# Mutating a nanobody against Holliday junction resolvase

We start with a 118-residue nanobody that sits against a helical face of its target, Holliday junction resolvase.

Target sequence: MRFKFDIEPVEQARPRATRFGKSIRIYDPKKVTVFKRQLGMLARQQMLDRGLEPFDGPLEVCMEFHRPVQTSISKKERARRLSGVHRPTVKPDLSNYIKALEDGLNGIIWKDDNLIVSLQAEKFYSERPYLVVEVNEP

Starting nanobody: QVQLVETGGGLVQAGGSLRLSCATSGFTSEILDSGWYRQAPGKERELVASIFIYGYIYYADSVKGRFTISRDNAKNTISLEMNSLKPDDTAVYYCNILLDDDRLKDNWGQGTQVTVSS

In silico complex, binder last:
Amino acid sequence: MRFKFDIEPVEQARPRATRFGKSIRIYDPKKVTVFKRQLGMLARQQMLDRGLEPFDGPLEVCMEFHRPVQTSISKKERARRLSGVHRPTVKPDLSNYIKALEDGLNGIIWKDDNLIVSLQAEKFYSERPYLVVEVNEP
Amino acid sequence: QVQLVETGGGLVQAGGSLRLSCATSGFTSEILDSGWYRQAPGKERELVASIFIYGYIYYADSVKGRFTISRDNAKNTISLEMNSLKPDDTAVYYCNILLDDDRLKDNWGQGTQVTVSS
């Protein structure tokens, strides 16, 4: 089952902490909050349109993160990045992309992230950023 | 209390136009996203259009090119301009905002009826 989201990948940033009475609240920075909201809204709509319920068994997940290509590079280097000859080797780290995506889809595409028993992920450059998530049963 | 009040609904013939408006009040937090949803009888509530704090805008495929979402920060209003209306656009339309608040919950209006006759 394949899902495509036409939004820019955003990494999980370090959570903020603040004291509220006798408790400590842990929350995401604004940018990652907006990303998870966008992703959740789009994913929920796709699940609804396709008549799907959240997956509730062991899952193999493949993720693709298509980040925007930089604007302050040579025309030659830009072409190499867009063709896939040069892949992203700069921040954000792939693991932080994965974490934000998992959190944003948790309870929407799958009932819980703990159902993911196999994970493959790649990051790419693109003119128009997007995400791909493929979900299969083992 | 956060309040969202939708106006501008009504009865219109197919091919016609309506402009929905959502007045928002009762908060000091920044709006992270705002949107219009609709629910036809017997169907799930669906996203129609959304506008985010960083300027990113989404439209459902069924309304793309016909509907335009906009936000007026000075008036704290969110608008949906609906053109080339079809009978399938008949629904109750709801305004929604997400606040920059540690609770991060949806805030919904009561809805406004849009009816498109053939």
């Amino acid at each position: 089952m394949r899902f495509k989201f036409d939004i820019e990948p955003v990494e999980q940033a370090r959570p903020r902490a603040t004291r509220f009475g006798k408790s400590i609240r842990i929350y995401d920075p604004k940018k990652v909050t907006v990303f998870k909201r966008q992703l959740g809204m789009l994913a929920r709509q796709q699940m609804l349109d396709r008549g799907l319920e959240p997956f509730d068994g062991p899952l193999e997940v493949c993720m693709e993160f298509h980040r925007p290509v930089q604007t302050s590079i040579s025309k030659k280097e830009r072409a190499r990045r867009l063709s896939g000859v040069h892949r992203p080797t700069v921040k954000p780290d792939l693991s932080n992309y994965i974490k934000a995506l998992e959190d944003g889809l948790n309870g929407i595409i799958w009932k819980d992230d703990n159902l993911i028993v196999s994970l493959q992920a790649e990051k790419f450059y693109s003119e128009r950023p997007y995400l791909v998530v493929e979900v299969n049963e083992p | 209390q956060v309040q969202l009040v939708e106006t501008g609904g009504g009865l219109v013939q197919a091919g016609g136009s309506l402009r929905l408006s959502c007045a928002t009040s009762g908060f000091t937090s920044e709006i992270l996203d705002s949107g219009w949803y609709r629910q036809a009888p017997g169907k799930e509530r669906e996203l129609v259009a959304s506008i985010f704090i960083y300027g990113y805008i989404y439209y459902a495929d069924s309304v793309k090119g016909r509907f335009t979402i906009s936000r007026d920060n000075a008036k704290n209003t969110i608008s949906l301009e609906m053109n080339s209306l079809k009978p399938d656009d008949t629904a109750v339309y709801y305004c929604n905002i997400l606040l920059d608040d540690d609770r991060l919950k949806d805030n919904w209006g009561q809805g406004t009826q849009v009816t498109v006759s053939s």

Numbering is sequential along each chain, with no antibody scheme. All structures and binding effects here are model predictions, not experimental findings.

The binder's Glu30 forms a salt bridge with target Lys30, and its Asp33 and Asp106 pair with target Arg37. In CDR2, binder Phe52 lies across target Val34, Gln38 and Met41, while framework Leu47 reaches target Met41 and Gln45. Each variant is made from, and compared with, the best design so far, which we call the template.

## Y58P

Does Y58P gain or lose affinity for the target? It gains a great deal of predicted affinity and becomes the template.

This CDR2 position touches target Leu42 as either tyrosine or proline, but the pose shifts. Binder Phe52 reaches target Ile7 and binder Asp33 hydrogen-bonds to target Gln38, while binder Glu30 and Leu32 lose contacts. The compact, rigid proline may let CDR2 settle more closely.

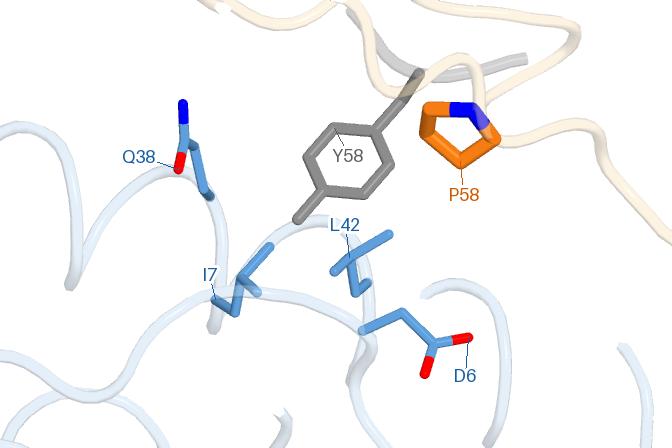
Y58P with target Asp6, Ile7, Gln38 and Leu42; in close-ups, old side chains are gray, new ones orange and target residues blue. Throughout, dashed lines are the polar contacts of just the one model drawn; the text goes by what most predictions agree on, which may be fewer bonds.

## F52Y/I53T/Y56E/L104W

Does F52Y/I53T/Y56E/L104W improve complementarity at the interface? No, predicted binding is far worse, and the template stays.

The variant has no reliable placement. In the template, binder Phe52 and Tyr56 cover target Ile7 and Leu42, Ile53 grazes target Gln38, and Leu104 meets target Lys30 and Thr33. Glu56 would bring charge to a greasy patch beside target Asp6, but we cannot single out one mutation.

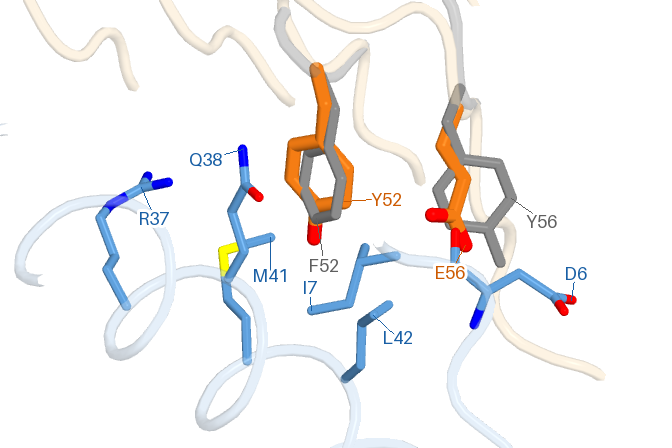
F52Y and Y56E laid onto the template's pose, with target Asp6, Ile7, Arg37, Gln38, Met41 and Leu42.

## L98F

Is L98F better, worse or a tie? The prediction is roughly a tie, so we keep the template.

In CDR3, binder Leu98 rests against target Arg37, and the larger phenylalanine also reaches target Val34. Binder Leu32 regains that valine too, but Asp33 loses its packing with target Gln38. The changes may simply cancel.

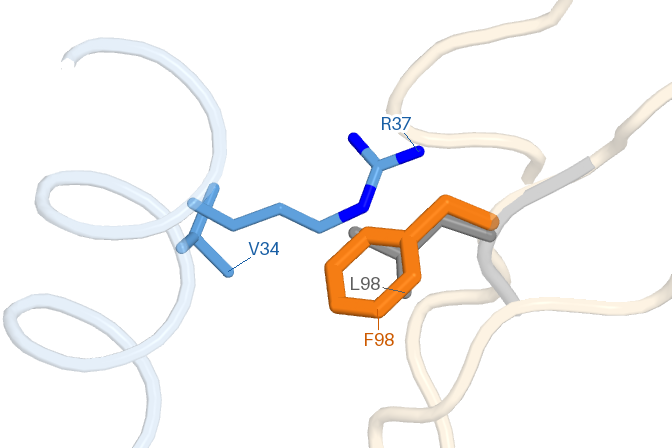
L98F with target Val34 and Arg37.

## D100Q

Would you expect D100Q to destabilise the complex? Yes, it is predicted to be severely destabilised, and the template stands.

Asp100 in the binder's CDR3 forms a salt bridge with target Lys30, whereas the glutamine variant cannot be placed with certainty. Glutamine can hydrogen-bond but is neutral, suggesting that the charge matters.

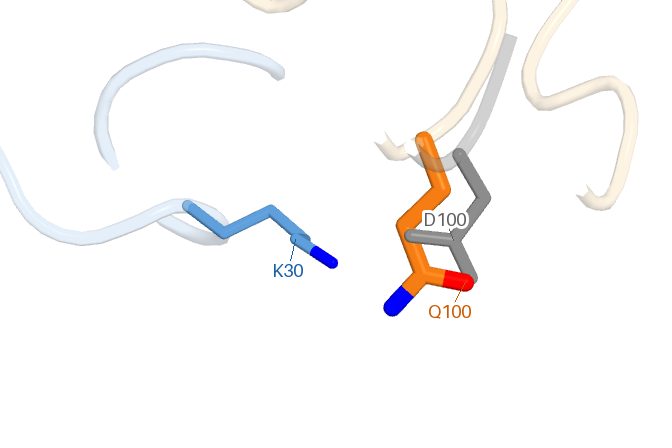
D100Q laid onto the template's pose, with target Lys30.

## E30D/Y54S/L98F/L104F

Could E30D/Y54S/L98F/L104F cost the binder some grip? No, the modelled grip tightens, and all four mutations enter the template.

Binder positions 30 and 54 have no lasting target contact before or after. Position 98 still meets target Arg37, and 104 still meets target Lys30 and Thr33, while binder Asp33 lets go of target Gln38. These contacts do not explain the gain, and no single mutation earns the credit.

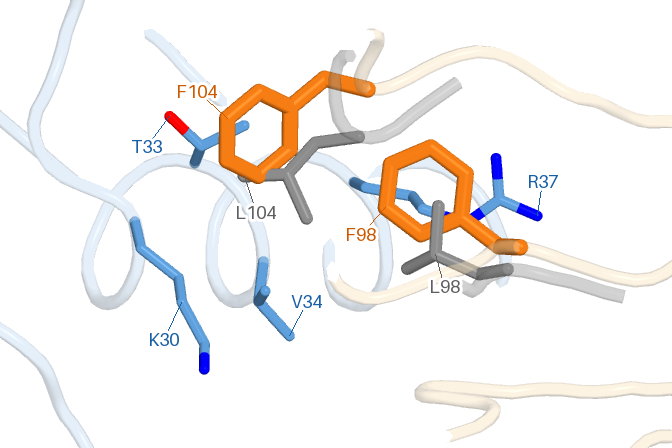
L104F and L98F with target Lys30, Thr33, Val34 and Arg37.

## F52L/N96Y/F104N/D106W

Could you say whether F52L/N96Y/F104N/D106W is favourable for binding? It is predicted to be highly unfavourable, so we discard it.

No dependable binding mode emerges. The mutations replace the binder's Asn96, which hydrogen-bonds to target Arg37, and Asp106, which pairs with that arginine's charge. They also remove the rings lying against target Leu42 and Thr33. Any of these losses could contribute.

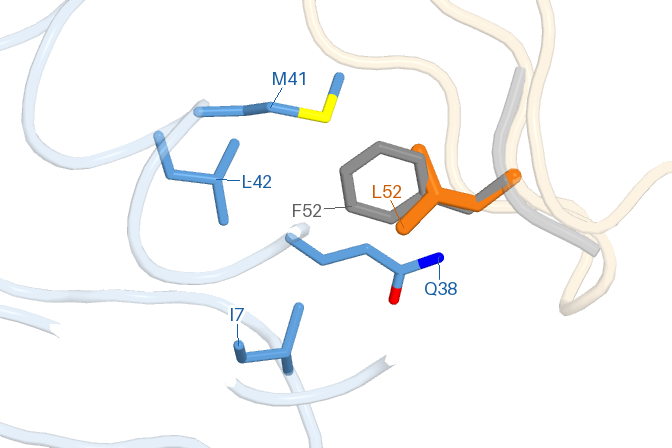
F52L laid onto the template's pose, with target Ile7, Gln38, Met41 and Leu42.

## F104L

Does F104L gain or lose affinity? It gains predicted affinity, and the template returns to leucine here while keeping its other mutations.

Both side chains touch target Lys30 and Thr33. With leucine, binder Asp33 recovers its hydrogen bond to target Gln38, and framework Tyr37 and Leu47 close onto target Met41. The smaller side chain probably lets the whole face seat better.

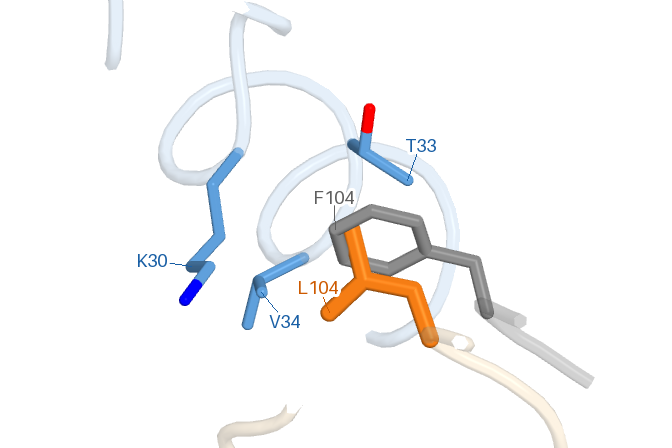
F104L with target Lys30, Thr33 and Val34.

## F52I

Does F52I make for a better fit? No, computed binding is much worse, and phenylalanine stays.

Binder Phe52 spans target Ile7, Gln38, Met41 and Leu42, while the isoleucine variant finds no convincing position. Isoleucine is also hydrophobic, so the ring's breadth and flat shape probably matter.

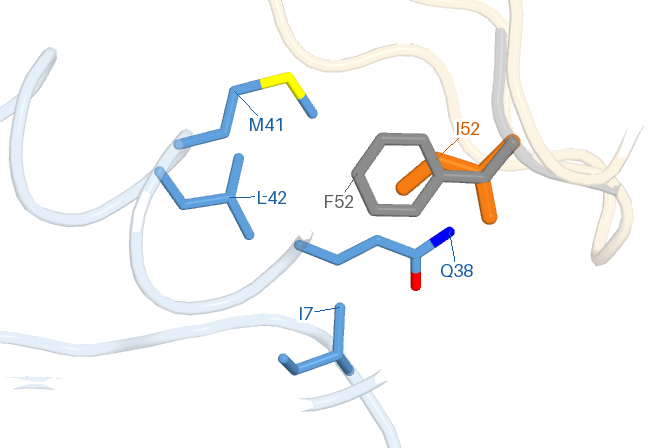
F52I laid onto the template's pose, with target Ile7, Gln38, Met41 and Leu42.

## Y56P/P58A/D100A/D101S

How would you tag Y56P/P58A/D100A/D101S: better, worse or tie? Far worse, by prediction, so nothing carries forward.

Its placement is uncertain. In the template, binder Tyr56 and Pro58 touch target Leu42, Asp100 pairs with target Lys30, and Asp101 only brushes that lysine. Losing the salt bridge could be enough, judging from D100Q, but the reshaped CDR2 may also contribute.

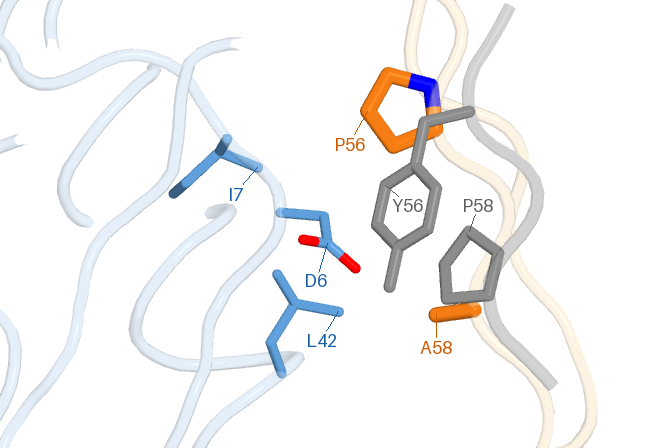
Y56P and P58A with target Asp6, Ile7 and Leu42.

## D33T

Should we expect D33T to destabilise the complex? Yes, the predicted destabilisation is large, and aspartate remains.

In CDR1, binder Asp33 combines a salt bridge to target Arg37 with a hydrogen bond to target Gln38. The threonine variant has no trustworthy pose, plausibly because a neutral hydroxyl cannot do both jobs.

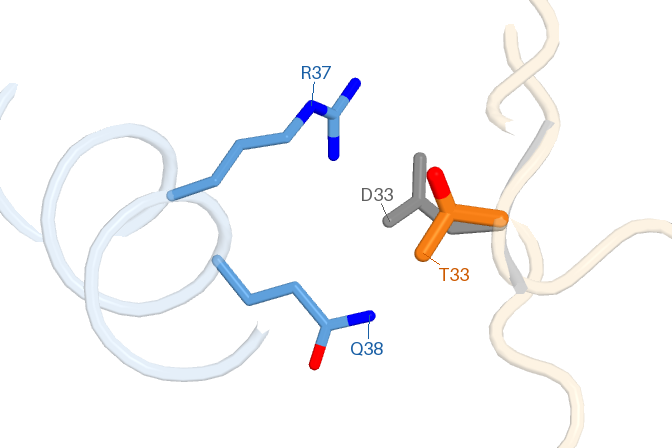
D33T laid onto the template's pose, with target Arg37 and Gln38.

## D106G

Might D106G loosen the binder's grip? Yes, the computed grip loosens, and the template is unchanged.

Asp106 in the binder's CDR3 pairs with target Arg37, and glycine offers nothing in its place. Binder Leu47 also leaves target Met41, Leu104 leaves target Lys30, and Glu46 approaches the like-charged target Asp49. The salt bridge seems to steady the wider interface.

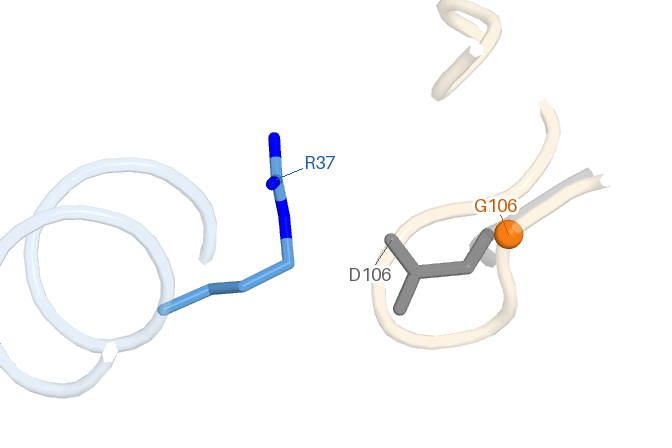
D106G with target Arg37.

## F52H

Is F52H a favourable change? No, it is predicted to be strongly unfavourable, and we retain the template.

With histidine, the binder has no well-defined pose. The side chain is still a flat ring, but smaller and more polar than phenylalanine, and probably a poor cover for target Ile7, Met41 and Leu42.

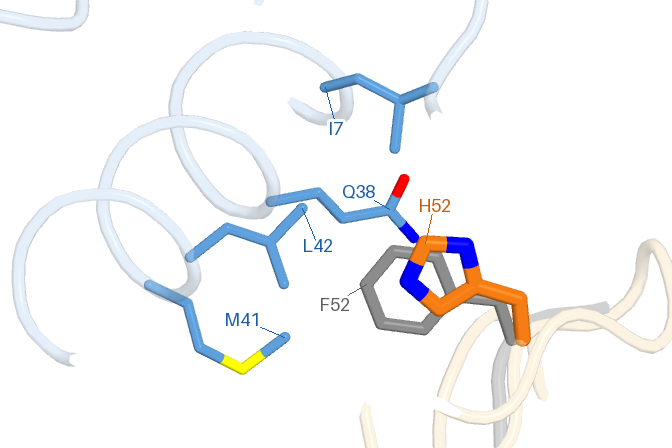
F52H laid onto the template's pose, with target Ile7, Gln38, Met41 and Leu42.

## D106Y

Does affinity rise or fall with D106Y? Predicted affinity falls, so Asp106 stays.

Tyrosine trades the salt bridge to target Arg37 for glancing contact with target Gln38 and Met41. Binder Leu104 gains a backbone hydrogen bond to that arginine, but Asp33 loses its salt bridge and Leu47 leaves target Met41. Since glycine also does worse, missing charge is a likelier cause than size.

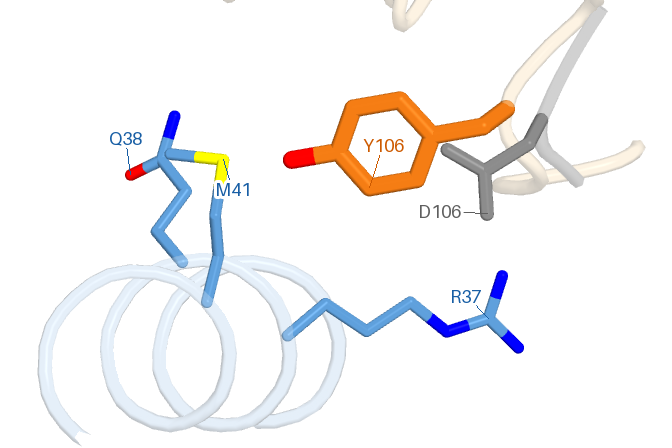
D106Y with target Arg37, Gln38 and Met41.

## L104K

Does L104K improve complementarity? No, modelled binding worsens, and leucine is kept.

Binder Leu104 lies against target Lys30 and Thr33, whereas lysine makes no lasting contact, perhaps repelled by the positive charges nearby. New packing appears elsewhere, including binder Tyr56 with target Ile7. However, the hydrogen bond to target Gln38 goes, as do the framework contacts with target Met41.

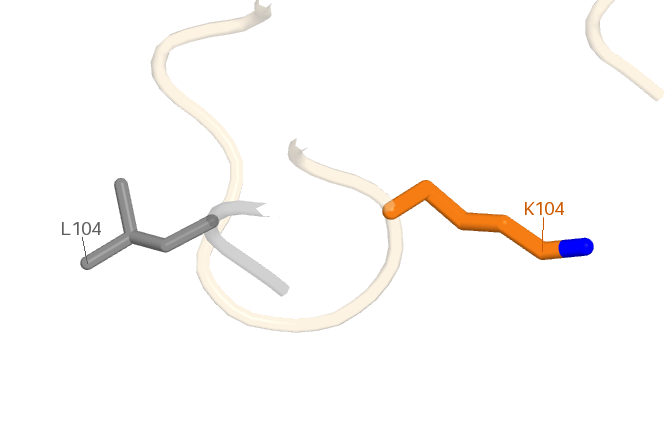
L104K with the old binder laid onto the new pose and no target residue close enough to draw.

## S50R

Would you call S50R better, worse or a tie? The prediction is far worse, and the template holds.

In CDR2, binder Ser50 only skims target Met41. Arginine presses against that methionine, but brings positive charge close to target Arg37, and binder Tyr37 loses its own contact with Met41. Repulsion and crowding probably outweigh the added packing.

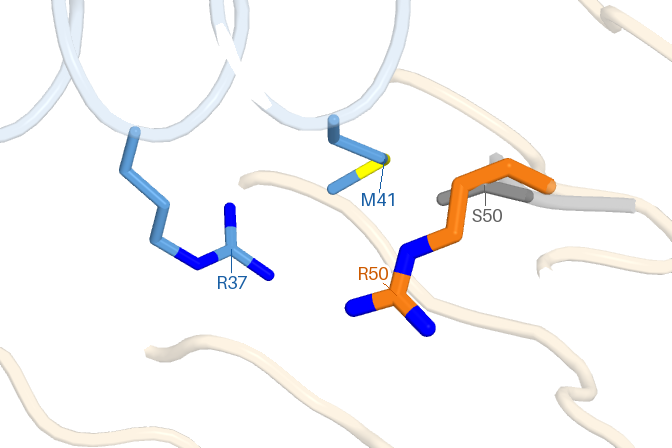
S50R with target Arg37 and Met41.

## What the target wants

The best design carries E30D/Y54S/Y58P/L98F. It is predicted to bind far better than the start, with a confidently modelled interface.

Its sequence: QVQLVETGGGLVQAGGSLRLSCATSGFTSDILDSGWYRQAPGKERELVASIFISGYIPYADSVKGRFTISRDNAKNTISLEMNSLKPDDTAVYYCNIFLDDDRLKDNWGQGTQVTVSS

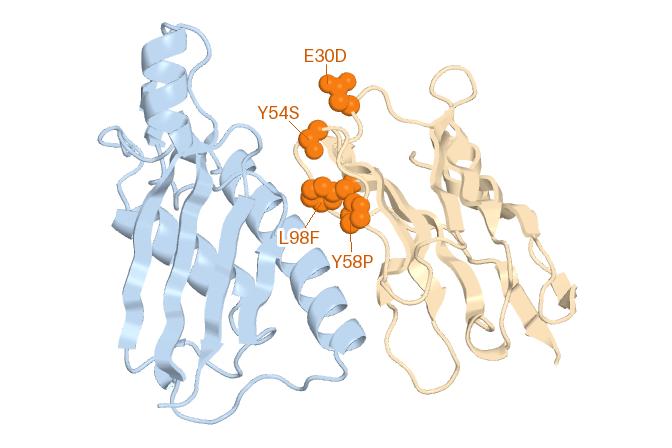
The final complex, with the target pale blue, the binder pale orange and side chains that differ from the start as orange spheres.

The predictions favor acidic partners for the target's basic residues: binder Asp33 and Asp106 for Arg37, and binder Asp100 for Lys30. Binder Asn96 adds a hydrogen bond to that arginine, and either leucine or phenylalanine serves at binder position 98.

Over target Ile7, Met41 and Leu42, they favor a broad nonpolar ring, binder Phe52, with compact Pro58 beside it. Binder Tyr56 and framework Tyr37 and Leu47 complete this cover, though none is tested alone. Against target Lys30 and Thr33, a medium-sized aliphatic side chain, Leu104, does best among those tried.

On these predictions, avoid neutralising those aspartates, shrinking Phe52 or making it polar, and placing positive charge at binder positions 50 or 104.